Mutating a nanobody against an archaeal DUF5678 protein

The target is a DUF5678 domain-containing protein from unclassified Candidatus Altiarchaeales, possibly a single domain of it: MEKTQKWREVMSKYVPEDFRYREYEGGYAVIIDKDVKFVPKDGDVVGTLEKIRSECPEKIPKLIKLHRG

The starting nanobody, numbered sequentially like the target: QVQLQESGGGLVQAGGSLRLSCAASGRTFSRYSMGWFRQAPGKEREFVATINPSGSSTYYTDSVKGRFTISRDNAKNTVYLQMNSLKPDDTAVYYCAAANGYALYGGRESLYDYWGQGTQVTVSS

Here is the predicted structure of the unmutated complex.
């Protein structure tokens, strides 16, 4: 309950309120500046972060777990 | 998976216009951020323009701002690039790309999951 409300509140700063997370729940959001990349449940979050690091080594992405309610 | 196919490329004289189209397969097109990238001979692929899923936000690289317009029609699963005032420096293969997410500052190729095969644009003097 609290985990679900916490990440939704954080995500509301980056995506519209009518955005449907359904297919991404259980996965991650990777945030760089205002850009949001989704990684589905059991997706390769480490590989995603490595690609971002190699492209933008000076940026530190924010990683948000999209806990299922 | 989404499959992307660009069309509308060709040969055009400097000062002319072209409209590129990118048709997407799949039922989830409206959830993707869409982008256009281009690659000139001997250069790395570079960002051109991006549009968020609803079409409410766009972002352009500086060299095309004011000349190119990205748009989308979610009912037709299609994204467009209207290119006006074309210059020889715009000559490149243009690629359509799709991302799971909101890619507002689109210059990061790593955010894009799916890519088309490209369409050639050649601008003659």

All structures and binding outcomes here are predictions, with no affinity measurements behind them.

Q: Binder Ser110, in CDR3, lies against Lys51 and hydrogen-bonds to Glu55 on a target helix. What does Ser110→Ala do?

A: Predicted affinity increases greatly, and this mutant becomes the reference. Alanine gives up the side-chain hydrogen bond, keeps a backbone one, and nestles against target Lys51, Ile52 and Glu55. The spot probably suits a small nonpolar group better than a hydroxyl.

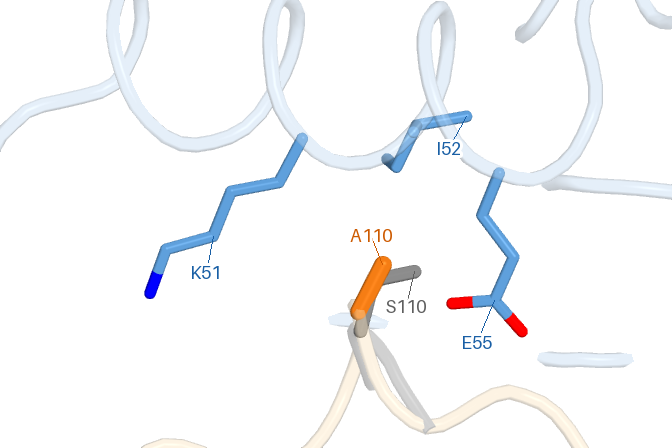
Ser110→Ala beside target Lys51, Ile52 and Glu55, with the old side chain gray, the new one orange and target residues blue. Only one of the repeated predictions is pictured each time, with dashes for its possible hydrogen bonds; the text goes by what most predictions agree on, which may be fewer bonds.

Q: In CDR3, Asn100 hydrogen-bonds to target Tyr24 and touches Phe38, while Leu104 grazes target Asp35. How does Asn100→Leu with Leu104→Ile fare?

A: The pair is expected to enhance affinity, and both join the reference. Leu100 loses the Tyr24 hydrogen bond but rests on target Tyr24, Phe38 and Pro40, while Ile104 meets Asp35 and Lys37. Better nonpolar packing is a plausible reason, though the credit cannot be divided.

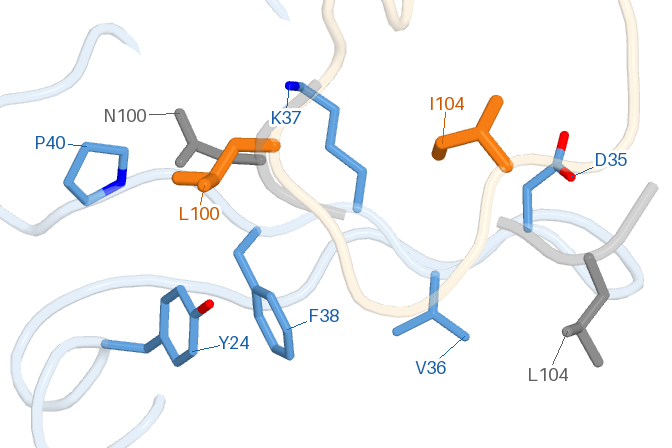
Asn100→Leu and Leu104→Ile with target Tyr24, Asp35, Lys37, Phe38 and Pro40.

Q: Binder Leu100 covers target Tyr24, Phe38 and Pro40, and CDR3 Tyr102 touches target Val15, Pro16, Phe19, Val36 and Phe38. What follows from Leu100→Asn with Tyr102→Phe?

A: Predicted affinity decreases sharply. Asn100 retains only its backbone pairing with target Phe38, and Phe102 loses side-chain contact with Val36. Thinner coverage of this hydrophobic surface may be the cause, through either mutation or both.

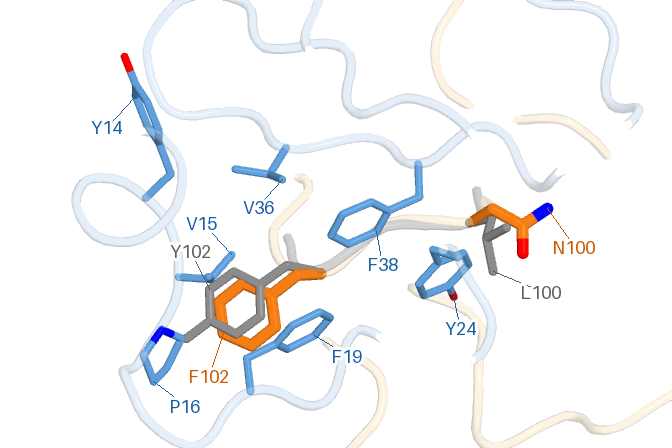
Leu100→Asn and Tyr102→Phe with target Val15, Pro16, Phe19, Tyr24, Val36 and Phe38.

Q: What about Leu100→Glu alone, changing the binder side chain that lies on target Tyr24, Phe38 and Pro40?

A: It is expected to reduce affinity. Glutamate hydrogen-bonds to target Tyr24 but stops leaning on Phe38. That bond probably fails to repay the cost of bringing a charge onto a largely nonpolar patch.

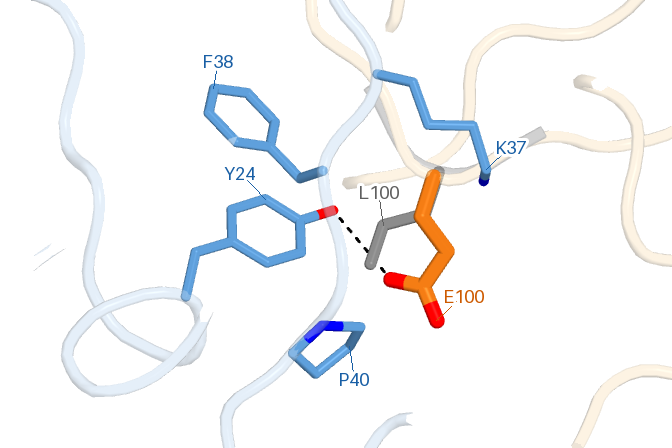
Leu100→Glu with target Tyr24, Lys37, Phe38 and Pro40.

Q: Arg31 in CDR1 forms a salt bridge with target Glu23, and binder Tyr102 sits among target Val15, Pro16, Phe19, Val36 and Phe38. What do Arg31→Phe and Tyr102→Gly do together?

A: They are expected to hurt badly. Phe31 touches target Glu23 without pairing with its charge, and Gly102 keeps only the backbone bond to Val36. Both the lost salt bridge and the vacated hydrophobic site could contribute.

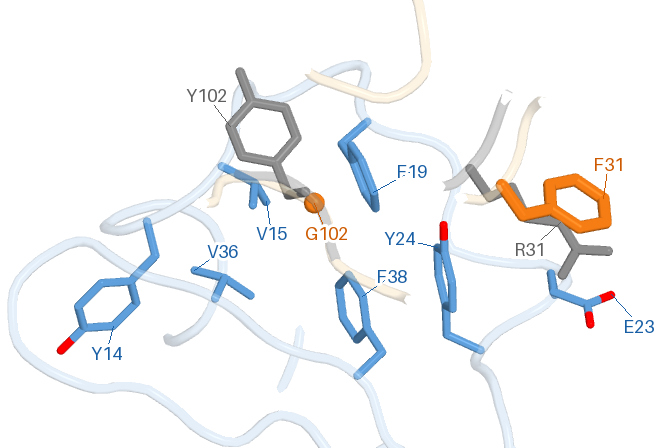
Arg31→Phe and Tyr102→Gly with target Val15, Phe19, Glu23, Tyr24, Val36 and Phe38.

Q: CDR3 Arg108 forms salt bridges with target Asp33 and Asp35 and touches Ile32 and Cys56. What is the effect of Arg108→Lys?

A: A large decrease in affinity is predicted. Lysine still pairs with target Asp33 but loses Asp35, and binder Leu100 and Tyr102 lose some packing. Arginine's broad guanidinium group probably spans the aspartates in a way that an amine cannot.

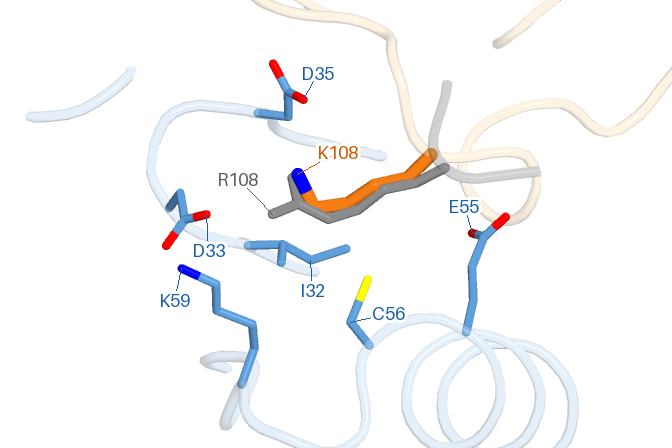
Arg108→Lys with target Ile32, Asp33, Asp35 and Cys56.

Q: CDR3 Asp113 makes a salt bridge with Lys37 on a target strand. How does Asp113→Trp compare?

A: It is expected to reduce affinity greatly. The complex cannot be modelled reliably, so new contacts are unknown. Tryptophan removes the lysine's charge partner and adds considerable bulk, either of which could matter.

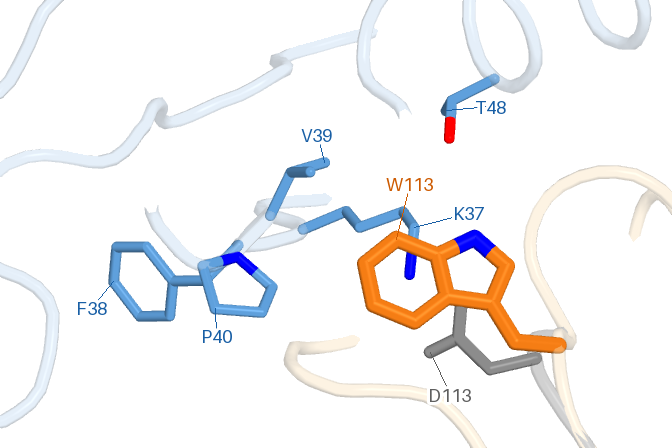
Asp113→Trp, laid onto the earlier design's pose, near target Lys37, Phe38 and Val39.

Q: CDR3 Gly107 only brushes target Glu55. What happens with Gly107→Pro?

A: Predicted affinity decreases steeply. Proline makes the same faint contact, so the contacts do not explain this. Its rigid ring may forbid a backbone shape that the loop needs.

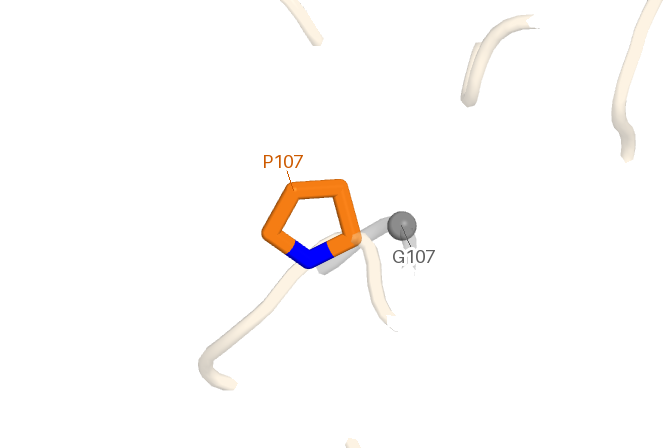
Gly107→Pro, with no target residue near enough to be drawn.

Q: Binder Ala110 sits against target Lys51, Ile52 and Glu55. What comes of Ala110→Gln?

A: This mutation is expected to hurt a great deal, and no dependable binding arrangement emerges. Since alanine also outperforms serine, the helix face seems to favor a side chain that is both small and nonpolar.

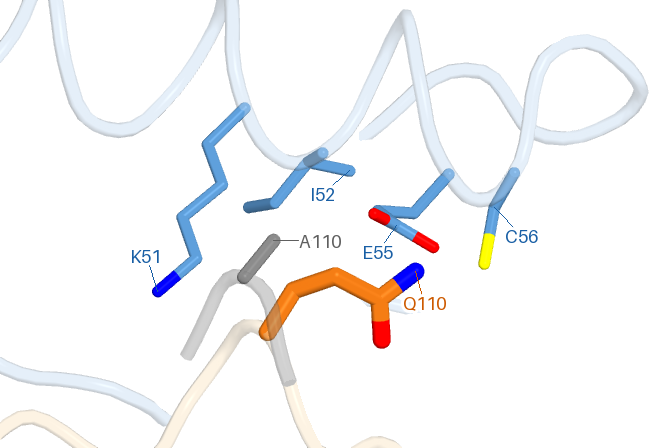
Ala110→Gln with target Lys51, Ile52, Glu55 and Cys56.

Q: Binder Tyr102 contacts target Val15, Pro16, Phe19, Val36 and Phe38. What does Tyr102→Thr do?

A: Affinity is predicted to decrease markedly, and the model leaves the binder's placement uncertain. Threonine is probably too short to cover the hydrophobic cluster that a ring reaches across.

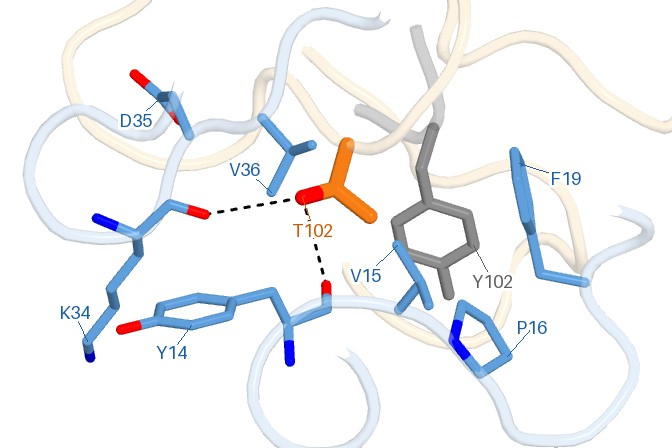
Tyr102→Thr with target Tyr14, Val15, Pro16, Phe19 and Val36.

Q: Binder Ile104 rests against target Asp35 and Lys37. How does Ile104→Val fare?

A: It is expected to reduce affinity substantially. Valine touches target Lys34 instead and makes a backbone hydrogen bond with Asp35, while binder Leu100 and Tyr102 both lose their packing against target Phe38. Isoleucine's extra carbon may help seat this whole stretch of loop.

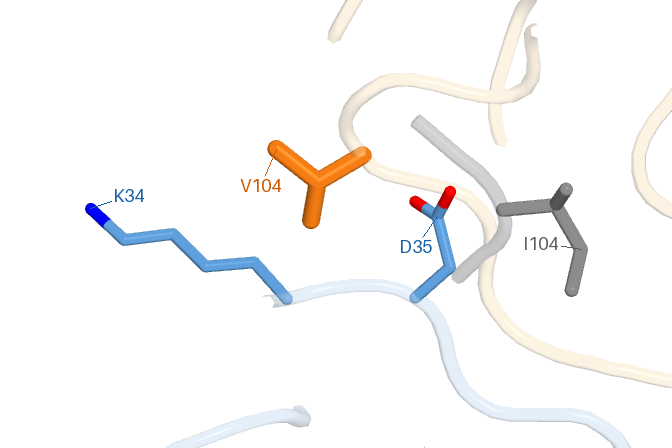
Ile104→Val, with the old binder laid onto the new pose, beside target Lys34 and Asp35.

Q: CDR3 Ala103 pairs its backbone with Val36 on a target strand. What follows from Ala103→Leu?

A: Predicted affinity increases, and the mutant becomes the reference. Leucine lies against target Lys37, and the binder shifts: Ile104 now pairs with target Val36, and Tyr102 takes over from Leu100 in pairing with Phe38. Binder Arg31 gains a salt bridge to target Asp42, and CDR2 Ser54 and Ser56 hydrogen-bond to target Asp18. The benefit may owe as much to this repositioning as to leucine itself.

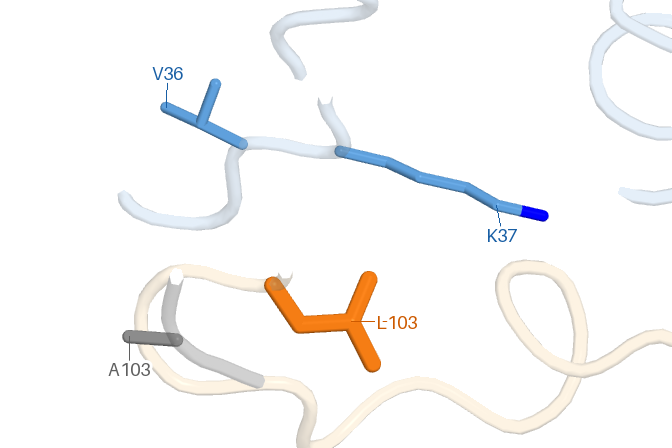
Ala103→Leu beside target Val36 and Lys37.

Q: Binder Arg108 now forms salt bridges with target Asp33, Asp35 and Glu55, and lies near the like charge of Lys59. What is the effect of Arg108→Tyr?

A: It is expected to hurt. Tyrosine touches target Glu55, Cys56 and Lys59 but forms no salt bridges, and the binder moves, losing its links to target Asp18 and Asp42. Neutralizing this acidic cluster probably matters more than relieving repulsion from Lys59.

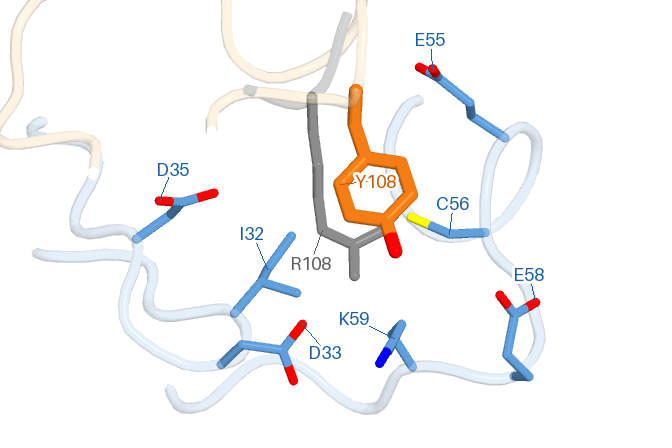
Arg108→Tyr with target Asp33, Asp35, Glu55, Cys56 and Lys59.

Q: Binder Tyr102 now touches target Pro16, Phe19, Tyr24 and Phe38, while Ala110 meets target Lys51, Ile52 and Glu55. What do Tyr102→Phe and Ala110→Ser do together?

A: Predicted affinity decreases. Ser110 adds a hydrogen bond to target Glu55, Phe102 trades Tyr24 for Val15, and the binder shifts away from Asp18 and Asp42. This agrees with the earlier preference for alanine at 110, but phenylalanine's share is unresolved.

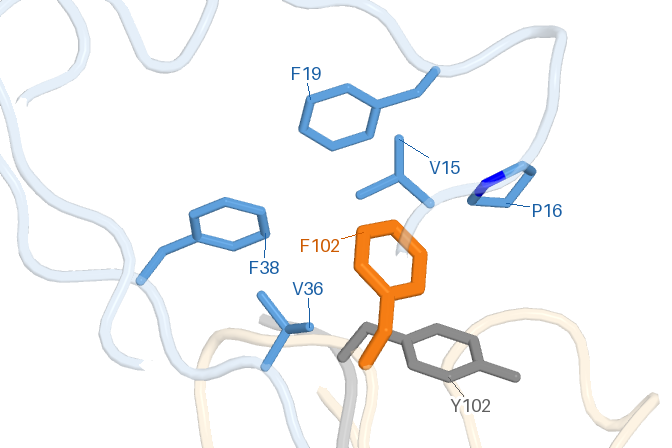
Tyr102→Phe, with the old binder laid onto the new pose, among target Val15, Pro16, Phe19, Val36 and Phe38.

Q: CDR3 Tyr112 meets target Lys51 through a backbone hydrogen bond. How does Tyr112→Leu compare?

A: A large reduction in affinity is expected. Leucine has no lasting target contact, and the binder's links to target Asp18 and Asp42 disappear. The tyrosine ring may support the shape of CDR3, though the contacts cannot establish that.

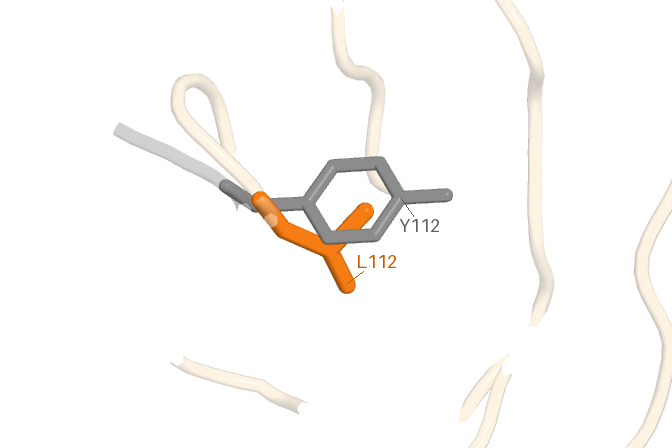
Tyr112→Leu, with no target residue close enough to appear.

Q: CDR3 Ala99 makes only glancing contact with target Lys37. What happens with Ala99→Leu?

A: It is expected to hurt considerably. Leucine presses against target Lys37, but the binder repositions and lets go of Asp18 and Asp42. Extra bulk at the base of the loop may be incompatible with the reference's arrangement.

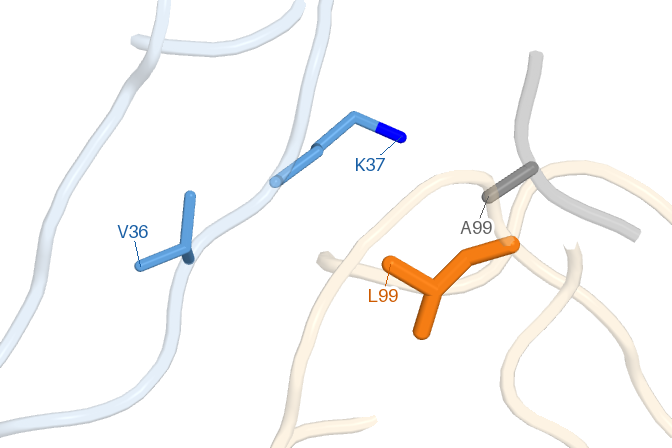
Ala99→Leu beside target Val36 and Lys37.

Q: CDR2 Ser56 hydrogen-bonds to target Asp18, and CDR3 Leu111 lies on target Asp35 and Lys37. What comes of Ser56→Gly with Leu111→Ala?

A: Predicted affinity decreases by a wide margin. Gly56 has no persistent contact, Ala111 scarcely reaches target Lys37, and the binder shifts, also losing the bonds from its Ser54 and Arg31 to target Asp18 and Asp42. Either shortened side chain could be responsible.

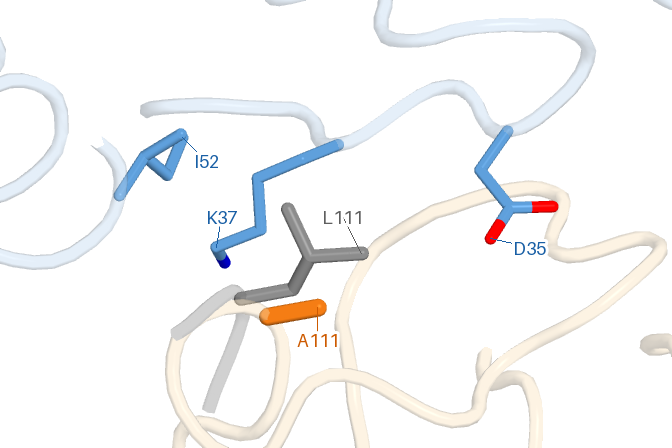
Leu111→Ala with target Asp35, Lys37 and Ile52.

The best design overall carries Asn100→Leu, Ala103→Leu, Leu104→Ile and Ser110→Ala. Its interface is modelled with confidence, and its predicted affinity is far above that of the start.

Its sequence: QVQLQESGGGLVQAGGSLRLSCAASGRTFSRYSMGWFRQAPGKEREFVATINPSGSSTYYTDSVKGRFTISRDNAKNTVYLQMNSLKPDDTAVYYCAAALGYLIYGGREALYDYWGQGTQVTVSS

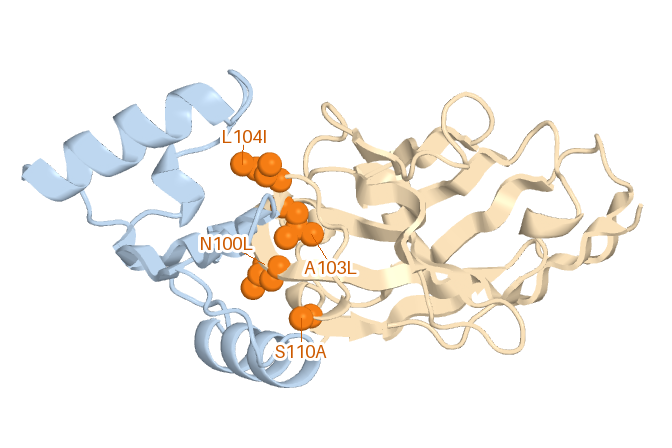
The final complex, with the target pale blue, the binder pale orange and the side chains that differ from the start as orange spheres.

For this target, the predictions favor a CDR3 that pairs its backbone with the strand at Val36 and Phe38 and covers the neighboring nonpolar surface. On the binder, that means an aromatic ring at 102, with tyrosine the best supported, leucine at 100 and 103, and isoleucine at 104. The target's helix favors a small nonpolar alanine at binder position 110.

The favored charges complement the target's: binder Arg108 for target Asp33, Asp35 and Glu55, and binder Asp113 for target Lys37 and Lys51. Binder Arg31, Ser54, Ser56 and Leu111 supply further contacts, though none is tested alone.

The predictions argue against a charge like glutamate's at binder position 100, shorter side chains at 102 or 104, added bulk at 99 or 110, and replacing Gly107, Arg108, Tyr112 or Asp113. Even a conservative swap can cost much predicted affinity, and an extra hydrogen bond does not guarantee a gain.